# Editing a nanobody against a DUF2513 protein

The target is a DUF2513 domain-containing protein from Pseudomonadota.

Target sequence: MKRDVELIRRVMLEVEKSKDPYELVDPKFEGHNETEISYHISLLDDAGLLHGQDRSAIGVFRWSAGALTWAGHEFVEAVRDDSVWKEALAITAKSGDGTVFEILNKALMQVLEKRTGLEKSA

Starting nanobody, numbered sequentially: QVQLQESGGGLVQAGGSLRLSCAASAAISSMILMGWYRQAPGKERAAAAAALGSLFGSAADSVKGRFTISRDNAKNTVYLQMNSLKPEDTAVYYCAAVRLRGKLTAYWGQGTQVTVSS

Predicted complex (target, then binder):
């Protein structure tokens, strides 16, 4: 199953909206089936950005999202701004190697450094 | 506002190690990016190592494997561990942080000199 960084962002933003830390979230998005969404929740759990729960049964792959971790909240803050996000996506589209989170985080870092003048080289 | 203070610079022989410290006046957990930037004589300031949040850190290719960024939230301090130092690492090292609150704001330390002799 192919990674989808837009779906990763949408899942994280949706989970942040939860007002009950004890309630599991089952995000639903038009154009994405339940298996695809569950796969991305499992990736986010593996990356330590949220507490996922494997609710799979025989013949059914199912993951629900629990609370964001501290690192998950940091990630959401970094991707919340659409302008920052779109620029980071353009950088990731040019990169080929590494895990999806390594590539994305490096791109986000580059955008933030550029926009704030921390690094002067292009 | 946010104040950053570097310490731990100095003179070291090639192959040696140094650990730089950056103490912040605001919680480092509130910074979406913290990092170390260096400026060698006659050159533009460039990234040495930076961390996006608490889980992801990256180092520039020229120092990859030798420099490691870390943090201690209890002491409100970010560290740069520099190993296998080379004369080309000689520079003023600056701590910097970025906070996002409606807009991106950068904060800089005053810098600490690192000199690596042959």
């Amino acid at each position: 199953m192919k990674r989808d960084v837009e779906l990763i962002r949408r899942v994280m933003l949706e989970v942040e909206k939860s007002k009950d830390p004890y309630e599991l979230v089952d995000p639903k998005f038009e154009g994405h089936n339940e298996t695809e969404i569950s796969y991305h929740i499992s990736l986010l759990d593996d990356a330590g950005l949220l507490h996922g729960q494997d609710r799979s049964a025989i013949g059914v792959f199912r993951w629900s999202a629990g609370a964001l971790t501290w690192a998950g909240h940091e990630f959401v803050e970094a991707v919340r701004d659409d302008s920052v996000w779109k620029e980071a996506l353009a950088i990731t589209a040019k990169s080929g190697d590494g895990t999806v989170f390594e590539i994305l985080n490096k791109a986000l870092m580059q955008v933030l450094e550029k926009r704030t003048g921390l690094e002067k080289s292009a | 506002q946010v104040q950053l203070q570097e310490s731990g610079g100095g003179l070291v022989q090639a192959g040696g190690s140094l650990r730089l410290s950056c103490a912040a006046s605001a919680a480092i957990s509130s910074m979406i990016l913290m990092g170390w930037y260096r400026q060698a004589p006659g050159k533009e300031r460039a990234a040495a190592a930076a961390a996006l949040g608490s889980l992801f850190g990256s180092a520039a290719d020229s120092v990859k494997g030798r420099f490691t960024i870390s943090r201690d939230n209890a002491k409100n301090t970010v560290y740069l561990q520099m190993n296998s130092l080379k004369p080309e690492d000689t520079a003023v090292y600056y701590c910097a942080a970025v906070r996002l609150r409606g807009k991106l704001t950068a904060y800089w330390g005053q810098g600490t000199q690192v000199t690596v002799s042959s």

All structures and binding effects here are computed rather than measured, and may be mistaken.

## Trial 1

Does Gly53Leu + Ala106Ser reduce predicted affinity relative to the starting binder, our first reference?

Result: Yes, it reduces it sharply, so the reference stays.

Gly53 in CDR2 grazes target Glu74, and Ala106 in CDR3 brushes target Thr116 and Leu118. The variant has no reliable pose. Leucine may crowd a tight loop, or serine may suit a greasy neighbor poorly.

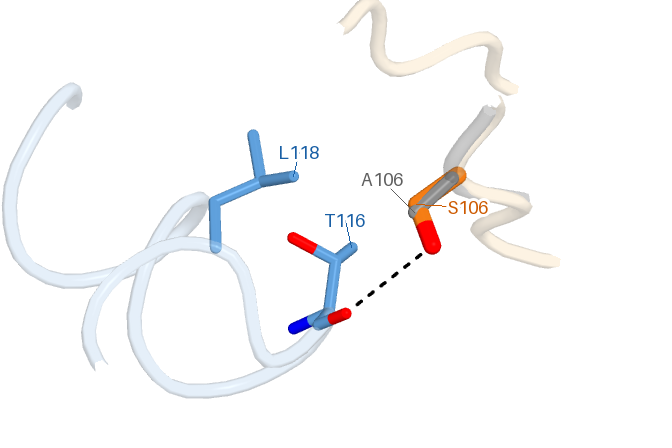
Ala106Ser beside target Thr116 and Leu118, with the old side chain gray, the new one orange and target residues blue. Throughout, dashed lines are the polar contacts of just the one model drawn; the text goes by what most predictions agree on, which may be fewer bonds.

## Trial 2

Would you expect Gly53Ile + Ser54Thr to push predicted affinity up or down?

Result: Far down.

In CDR2, Ser54 hydrogen-bonds to target Glu74 through both backbone and side chain. Threonine keeps the hydroxyl, whereas isoleucine takes away glycine's flexibility next door. That makes position 53 the likelier problem, though no trustworthy pose emerges to confirm it.

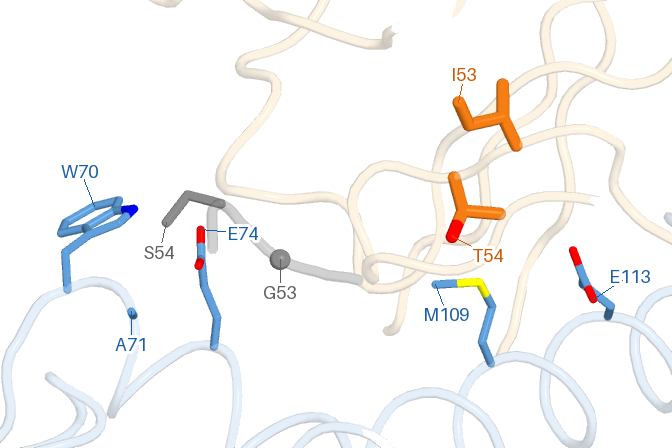
Gly53Ile + Ser54Thr overlaid on the earlier pose, near target Trp70, Ala71 and Glu74.

## Trial 3

Could Leu33Lys + Leu104Glu cost the binder some of its modelled grip?

Result: Yes, the grip loosens greatly.

Leu33 in CDR1 rests on target Met109, and Leu104 in CDR3 lies against target Leu112, Arg115 and Thr116. The variant's position is uncertain. Charges are costly to bury, so they probably make poor substitutes along this largely nonpolar helix face.

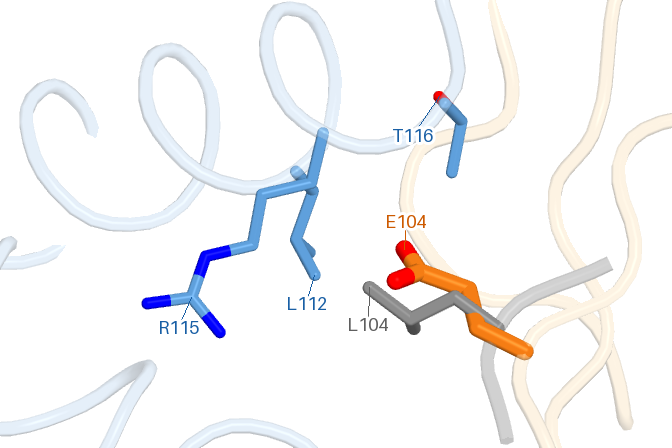
Leu104Glu overlaid on the earlier pose, with target Leu112, Arg115 and Thr116.

## Trial 4

Does Ala50Tyr + Leu104Met lower the computed affinity?

Result: Yes, by a wide margin.

Ala50 in CDR2 sits against target Met109, perhaps leaving no room for a ring. Methionine keeps binder position 104 hydrophobic but changes its shape beside target Leu112. Without a dependable pose, either edit could be responsible.

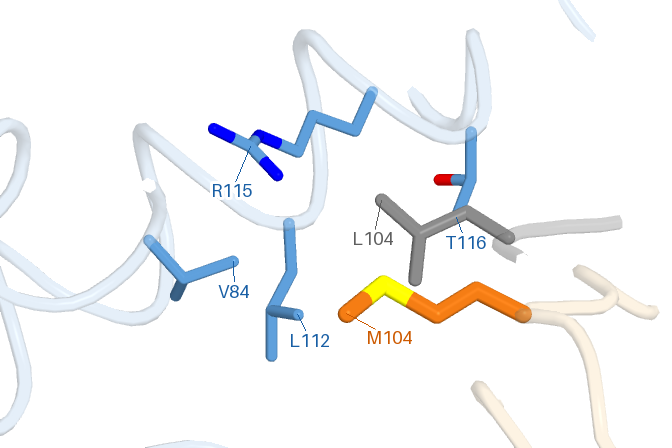
Leu104Met near target Leu112, Arg115 and Thr116.

## Trial 5

Which way does Met31Ser + Arg99Asp + Lys103Gly + Ala106Pro move predicted affinity?

Result: Down.

Met31 in CDR1 and Arg99 and Lys103 in CDR3 have no lasting target contacts, and Ala106 has only faint ones. These explain little, and the variant cannot be placed confidently. Making the binder more negative may be unhelpful near a glutamate-rich surface.

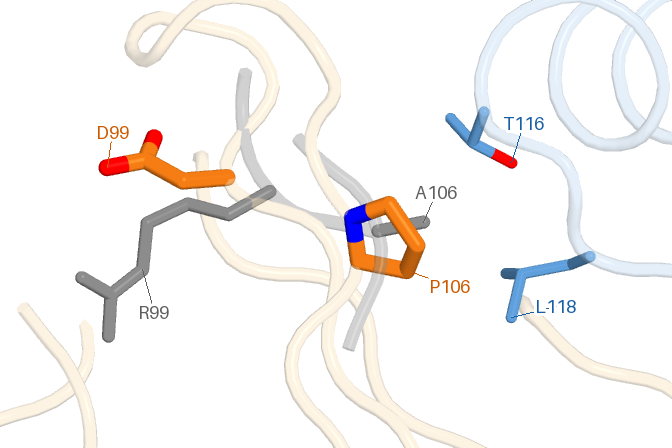
Ala106Pro and Arg99Asp, with target Thr116 and Leu118.

## Trial 6

Could Ile32Thr + Gly53Lys + Leu55Gln + Ser58Ile weaken the predicted hold?

Result: Yes, it weakens.

Ile32 in CDR1 meets target Leu112, while Leu55 and Ser58 in CDR2 meet target Ala71 and Met109. No convincing pose remains. Making two hydrophobic contacts polar could account for that, as could replacing Gly53 again.

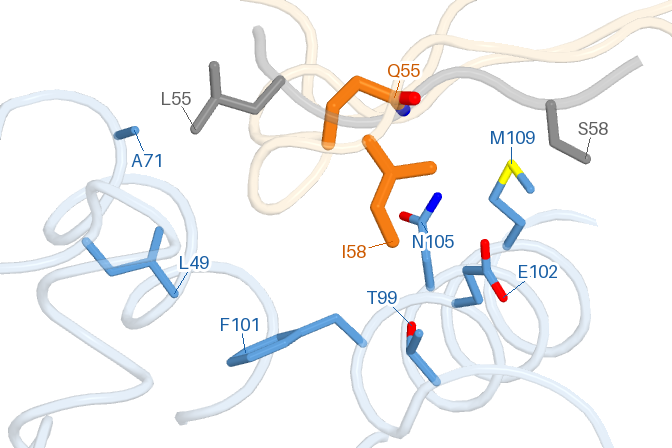
Leu55Gln and Ser58Ile near target Leu49, Ala71, Asn105 and Met109.

## Trial 7

Does Leu100Ile + Ala106Pro reduce the binder's predicted affinity?

Result: No, it raises it, and this variant becomes the reference.

In CDR3, Ile100 only skims target Glu77, as leucine did. Pro106 packs against target Thr116, which alanine merely brushed, and binder Ile32 gains contact with target Glu74. Proline may stiffen the loop while offering a compact nonpolar surface, though the two edits share the credit.

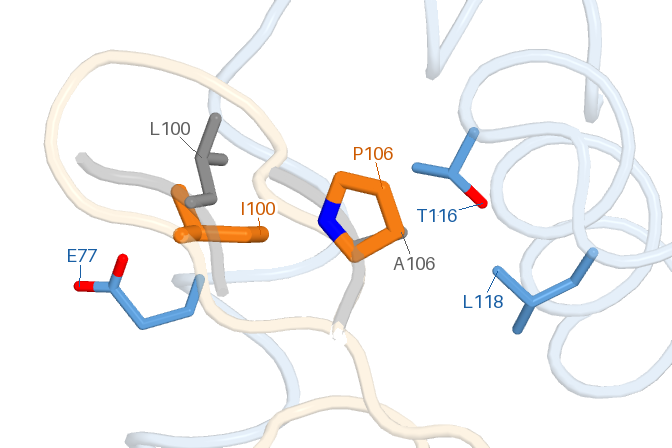
Leu100Ile + Ala106Pro with target Glu77, Thr116 and Leu118.

## Trial 8

What is your guess for Ile32Leu + Ser58Ala: predicted affinity up or down?

Result: Up, and both edits are carried forward.

Ile32 packed against target Glu74, Ala78 and Leu112; leucine touches these and Glu77 only lightly. Ala58 gives up serine's contact with target Met109.

Elsewhere, binder Leu33 gains target Leu112 and Glu113, and binder Leu52 trades target Leu108 for Ala78. Binder Ala96 and Leu104 lose target Leu118 and Leu112, respectively. The benefit may lie in this repacking, since the edited residues' own contacts do not explain it.

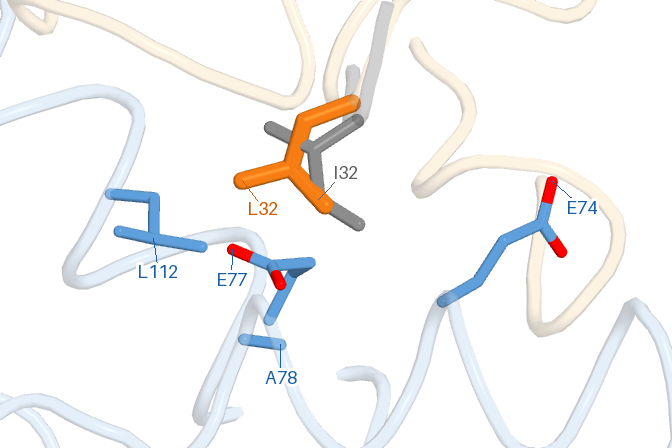
Ile32Leu among target Glu74, Glu77, Ala78 and Leu112.

## Trial 9

Could Ser29Ala + Ser54Glu loosen the modelled grip?

Result: Yes, considerably.

Ser29 in CDR1 leans on target Trp70, and Ser54 hydrogen-bonds to target Glu74. The variant finds no settled pose. Glutamate at 54 would replace a hydrogen-bond donor with a negative charge facing another, a plausible source of repulsion.

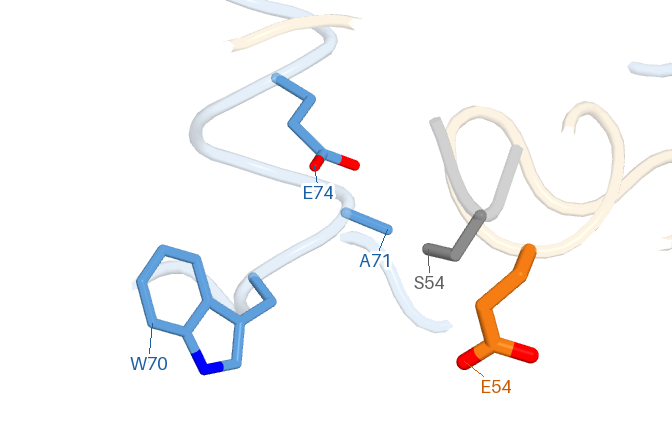
Ser54Glu near target Trp70, Ala71 and Glu74.

## Trial 10

Does Ser29Phe + Leu33Ile + Phe56Ser + Arg101His reduce the expected affinity?

Result: Yes, steeply.

Phe29 keeps contact with target Trp70 and adds a backbone hydrogen bond to it, but losses mount elsewhere. Ile33 keeps target Leu112 and Leu118 while losing Met109 and Glu113. In CDR2, Ser56 abandons the ring's contacts with target Asn105, Lys106 and Met109. In CDR3, His101 loses arginine's salt bridge to target Glu77, although it also escapes the like charge of target Arg80.

The pose shifts, parting binder Leu55 from target Ala71 and Glu74 and breaking framework Arg45's hydrogen bond to the backbone of target Gly117. The lost ring and salt bridge are reasonable suspects.

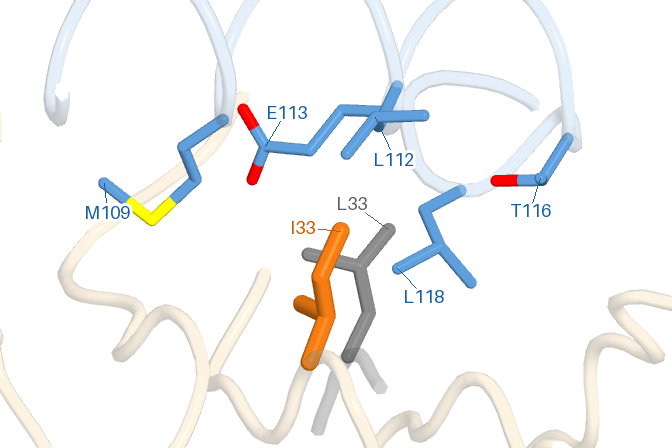
Leu33Ile with target Met109, Leu112, Glu113 and Leu118.

## Trial 11

I'd welcome your opinion: does Leu33Met + Phe56Tyr push computed affinity up or down?

Result: Down, a long way.

Leu33 spans target Met109, Leu112, Glu113 and Leu118, while Phe56 covers target Asn105, Lys106 and Met109. Both edits are chemically mild, yet no credible pose results. The old contacts offer no clear explanation.

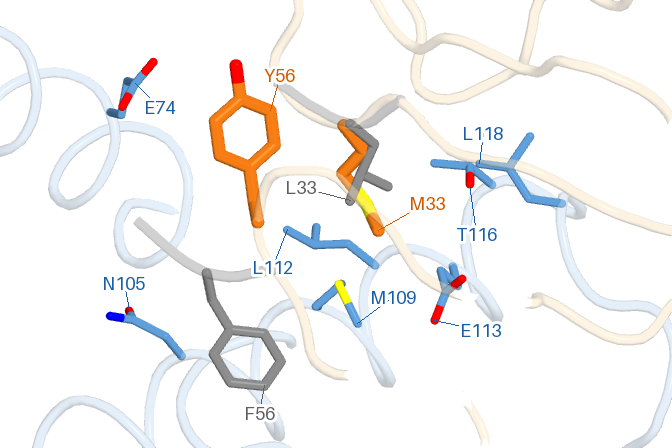
Leu33Met + Phe56Tyr overlaid on the earlier pose, near target Asn105, Met109, Leu112 and Leu118.

## Trial 12

Could Met31Ser + Leu32Ile + Arg99Asn + Ile100Leu cost some predicted grip?

Result: Yes, a great deal.

Two edits restore starting residues: at 32, lightly touching target Leu112 and nearby residues, and at 100, which now packs against target Glu77. The variant's placement is unresolved. Met31 and Arg99 lack stable target contacts but might support the loops, and both are also replaced in trial 5.

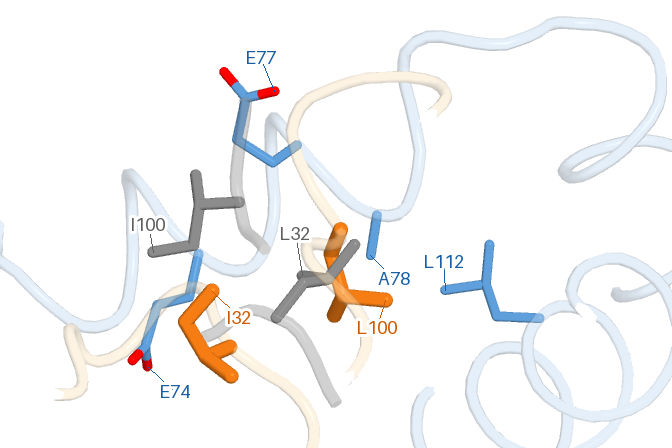
Leu32Ile and Ile100Leu overlaid on the earlier pose, with target Glu74, Glu77, Ala78 and Leu112.

## Trial 13

Does Leu33Met + Met34Leu + Phe56Tyr + Gly57Gln reduce predicted affinity?

Result: No, it raises it, and all four edits enter the reference.

Met33 keeps target Leu112, Glu113 and Leu118 but drops Met109. Tyr56 retains the ring's three partners. Binder Tyr37 and Val98 lose contact with target Glu113 and Leu118, respectively.

Only Met34Leu in CDR1 and Gly57Gln in CDR2 separate this variant from trial 11, so one or both make the difference. Neither position touches the target consistently, before or after, which suggests an effect on loop shape.

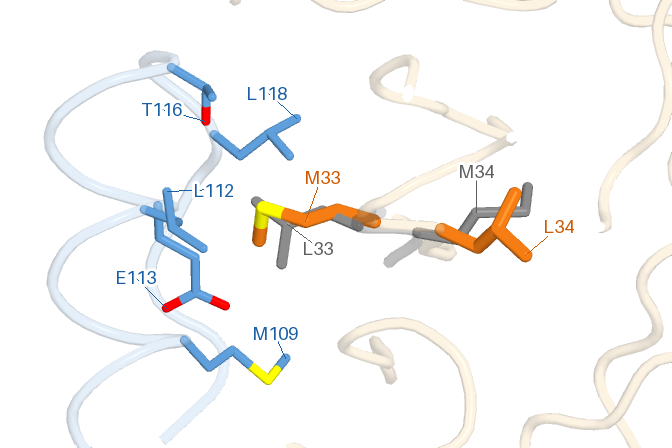
Leu33Met and Met34Leu near target Met109, Leu112, Glu113 and Leu118.

## Trial 14

Does Met33Ile + Val98Ser send the modelled affinity up or down?

Result: Neither direction, it seems, and the reference stands.

Ile33 keeps methionine's partners and adds target Met109. In CDR3, Ser98 meets target Thr116 just as valine did. Position 33 appears to accept several hydrophobic shapes, depending on its neighbors.

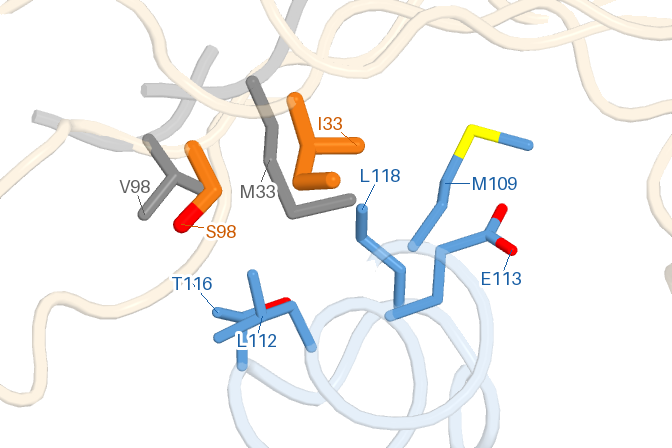
Met33Ile + Val98Ser with target Met109, Leu112, Thr116 and Leu118.

## Trial 15

Could Leu32Met + Leu104Asn loosen the binder's expected hold?

Result: Yes, it loosens markedly.

In this reference, Leu32 sits on target Leu112 and Leu104 on target Thr116. The variant lacks a reliable pose. Methionine is more flexible and asparagine shorter and polar, so either may fit less snugly than leucine.

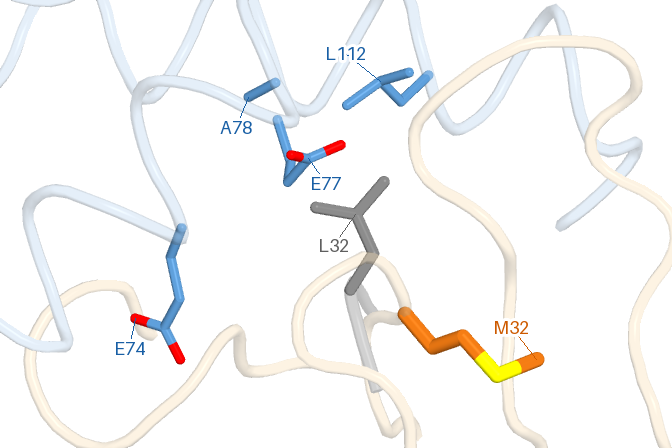
Leu32Met overlaid on the earlier pose, near target Glu74, Glu77, Ala78 and Leu112.

## Trial 16

Does Met31Lys + Leu32Tyr + Met33Ile + Ile100Leu lower predicted affinity?

Result: Yes, substantially.

The edits rewrite a stretch of CDR1 facing target Leu112 and alter the CDR3 contact with target Glu77, leaving the pose in doubt. Ile33 is tolerated in trial 14, so suspicion falls on the others, including a bulky tyrosine that may not fit between the target's helices.

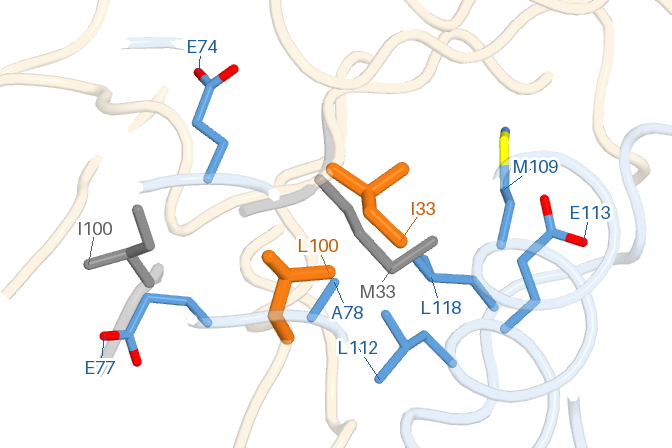
Met33Ile and Ile100Leu overlaid on the earlier pose, with target Glu77, Met109, Leu112 and Leu118.

## Trial 17

Where would you put predicted affinity after Leu55Met + Pro106Gly, higher or lower?

Result: Much lower.

Leu55 nestles among target Ala71, Glu74, Phe75 and Asn105. Methionine reaches target Leu49 but loses Ala71 and Asn105. Gly106 only grazes target Thr116 and Leu118, where proline packed.

Binder Met33 trades target Leu112 and Leu118 for Met109, binder Leu52 moves from target Met109 to Leu108, and binder Ala96 gains target Leu118. Both edits add flexibility, which may undermine a close fit.

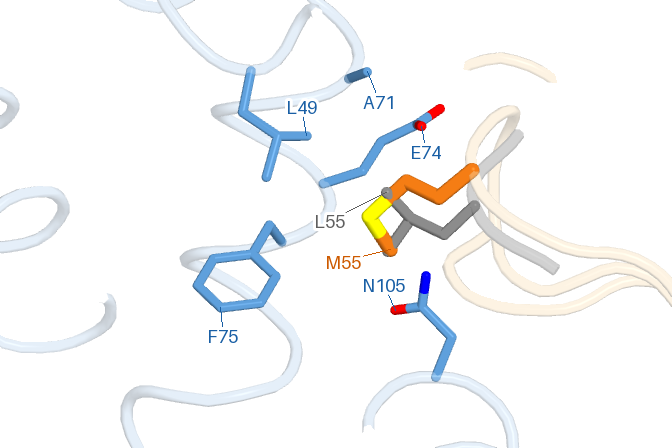
Leu55Met among target Leu49, Ala71, Glu74, Phe75 and Asn105.

## Trial 18

Could Ser29Thr + Ser54Thr cost the binder some computed grip?

Result: No, the grip stays about as before, and the reference is kept.

Thr29 still meets target Trp70. Thr54 preserves the hydrogen bonds to target Glu74 and adds packing there, while binder Val98 regains target Leu118. Keeping the hydroxyl seems sufficient, which points again to Gly53Ile in trial 2, albeit in a different background.

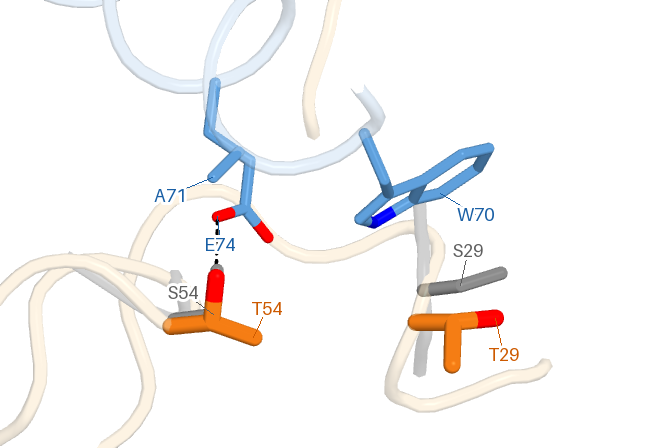
Ser29Thr + Ser54Thr beside target Trp70, Ala71 and Glu74.

## Trial 19

Does Leu32Tyr + Leu52Ala + Ser54Thr + Leu104Phe reduce predicted affinity?

Result: Yes, heavily, so the reference is unchanged.

Rings replace the leucines on target Leu112 and Thr116, while alanine shortens CDR2's reach toward target Met109. No pose is well supported. With Thr54 tolerated in trial 18, crowding or a packing gap from the other edits seems likelier.

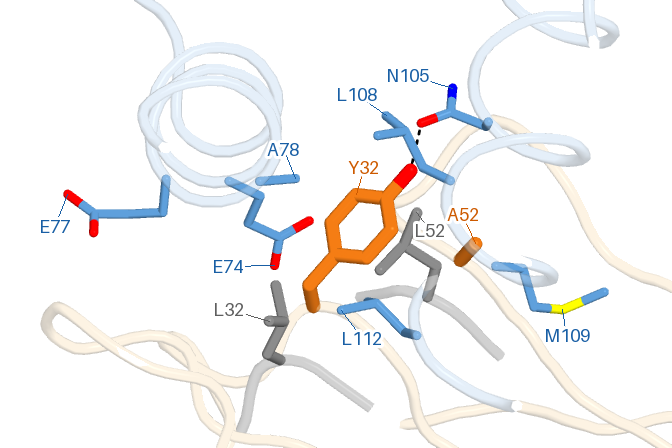
Leu32Tyr and Leu52Ala near target Ala78, Leu108, Met109 and Leu112.

## The best design

The design from trial 13 is the best overall, carrying Ile32Leu + Leu33Met + Met34Leu + Phe56Tyr + Gly57Gln + Ser58Ala + Leu100Ile + Ala106Pro. It is predicted to bind far better than the start, with moderate confidence in its interface.

Final sequence: QVQLQESGGGLVQAGGSLRLSCAASAAISSMLMLGWYRQAPGKERAAAAAALGSLYQAAADSVKGRFTISRDNAKNTVYLQMNSLKPEDTAVYYCAAVRIRGKLTPYWGQGTQVTVSS

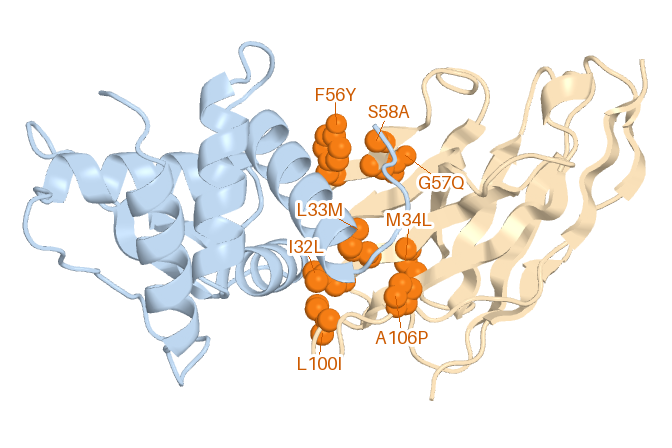
The final complex, with the target pale blue, the binder pale orange and side chains changed from the start as orange spheres.

## What this target wants

The predictions favor medium-sized hydrophobic side chains along the target's last helix: binder Leu32 and Met33 on target Leu112, Leu52 on target Met109, and Leu104 and Pro106 on target Thr116. They also favor leucine at 55 against target Ala71 and Phe75, and an aromatic ring at 56 over target Asn105, Lys106 and Met109. Tyr56 with Met33 is favored only when Leu34 and Gln57 accompany them.

The polar anchor is serine or threonine at binder position 54, hydrogen-bonding to target Glu74. Either residue also serves at 29, beside target Trp70. Binder Ile100 and Arg101 meet target Glu77. In the framework, Tyr37 and Trp108 cover target Leu118, and Arg45 forms a salt bridge with target Glu119.

The predictions discourage replacing binder Gly53 or Leu104, placing a charge at 33 or an acid at 54, and putting large rings at 32 or 50. Because every trial combines edits, these preferences for individual positions remain inferences.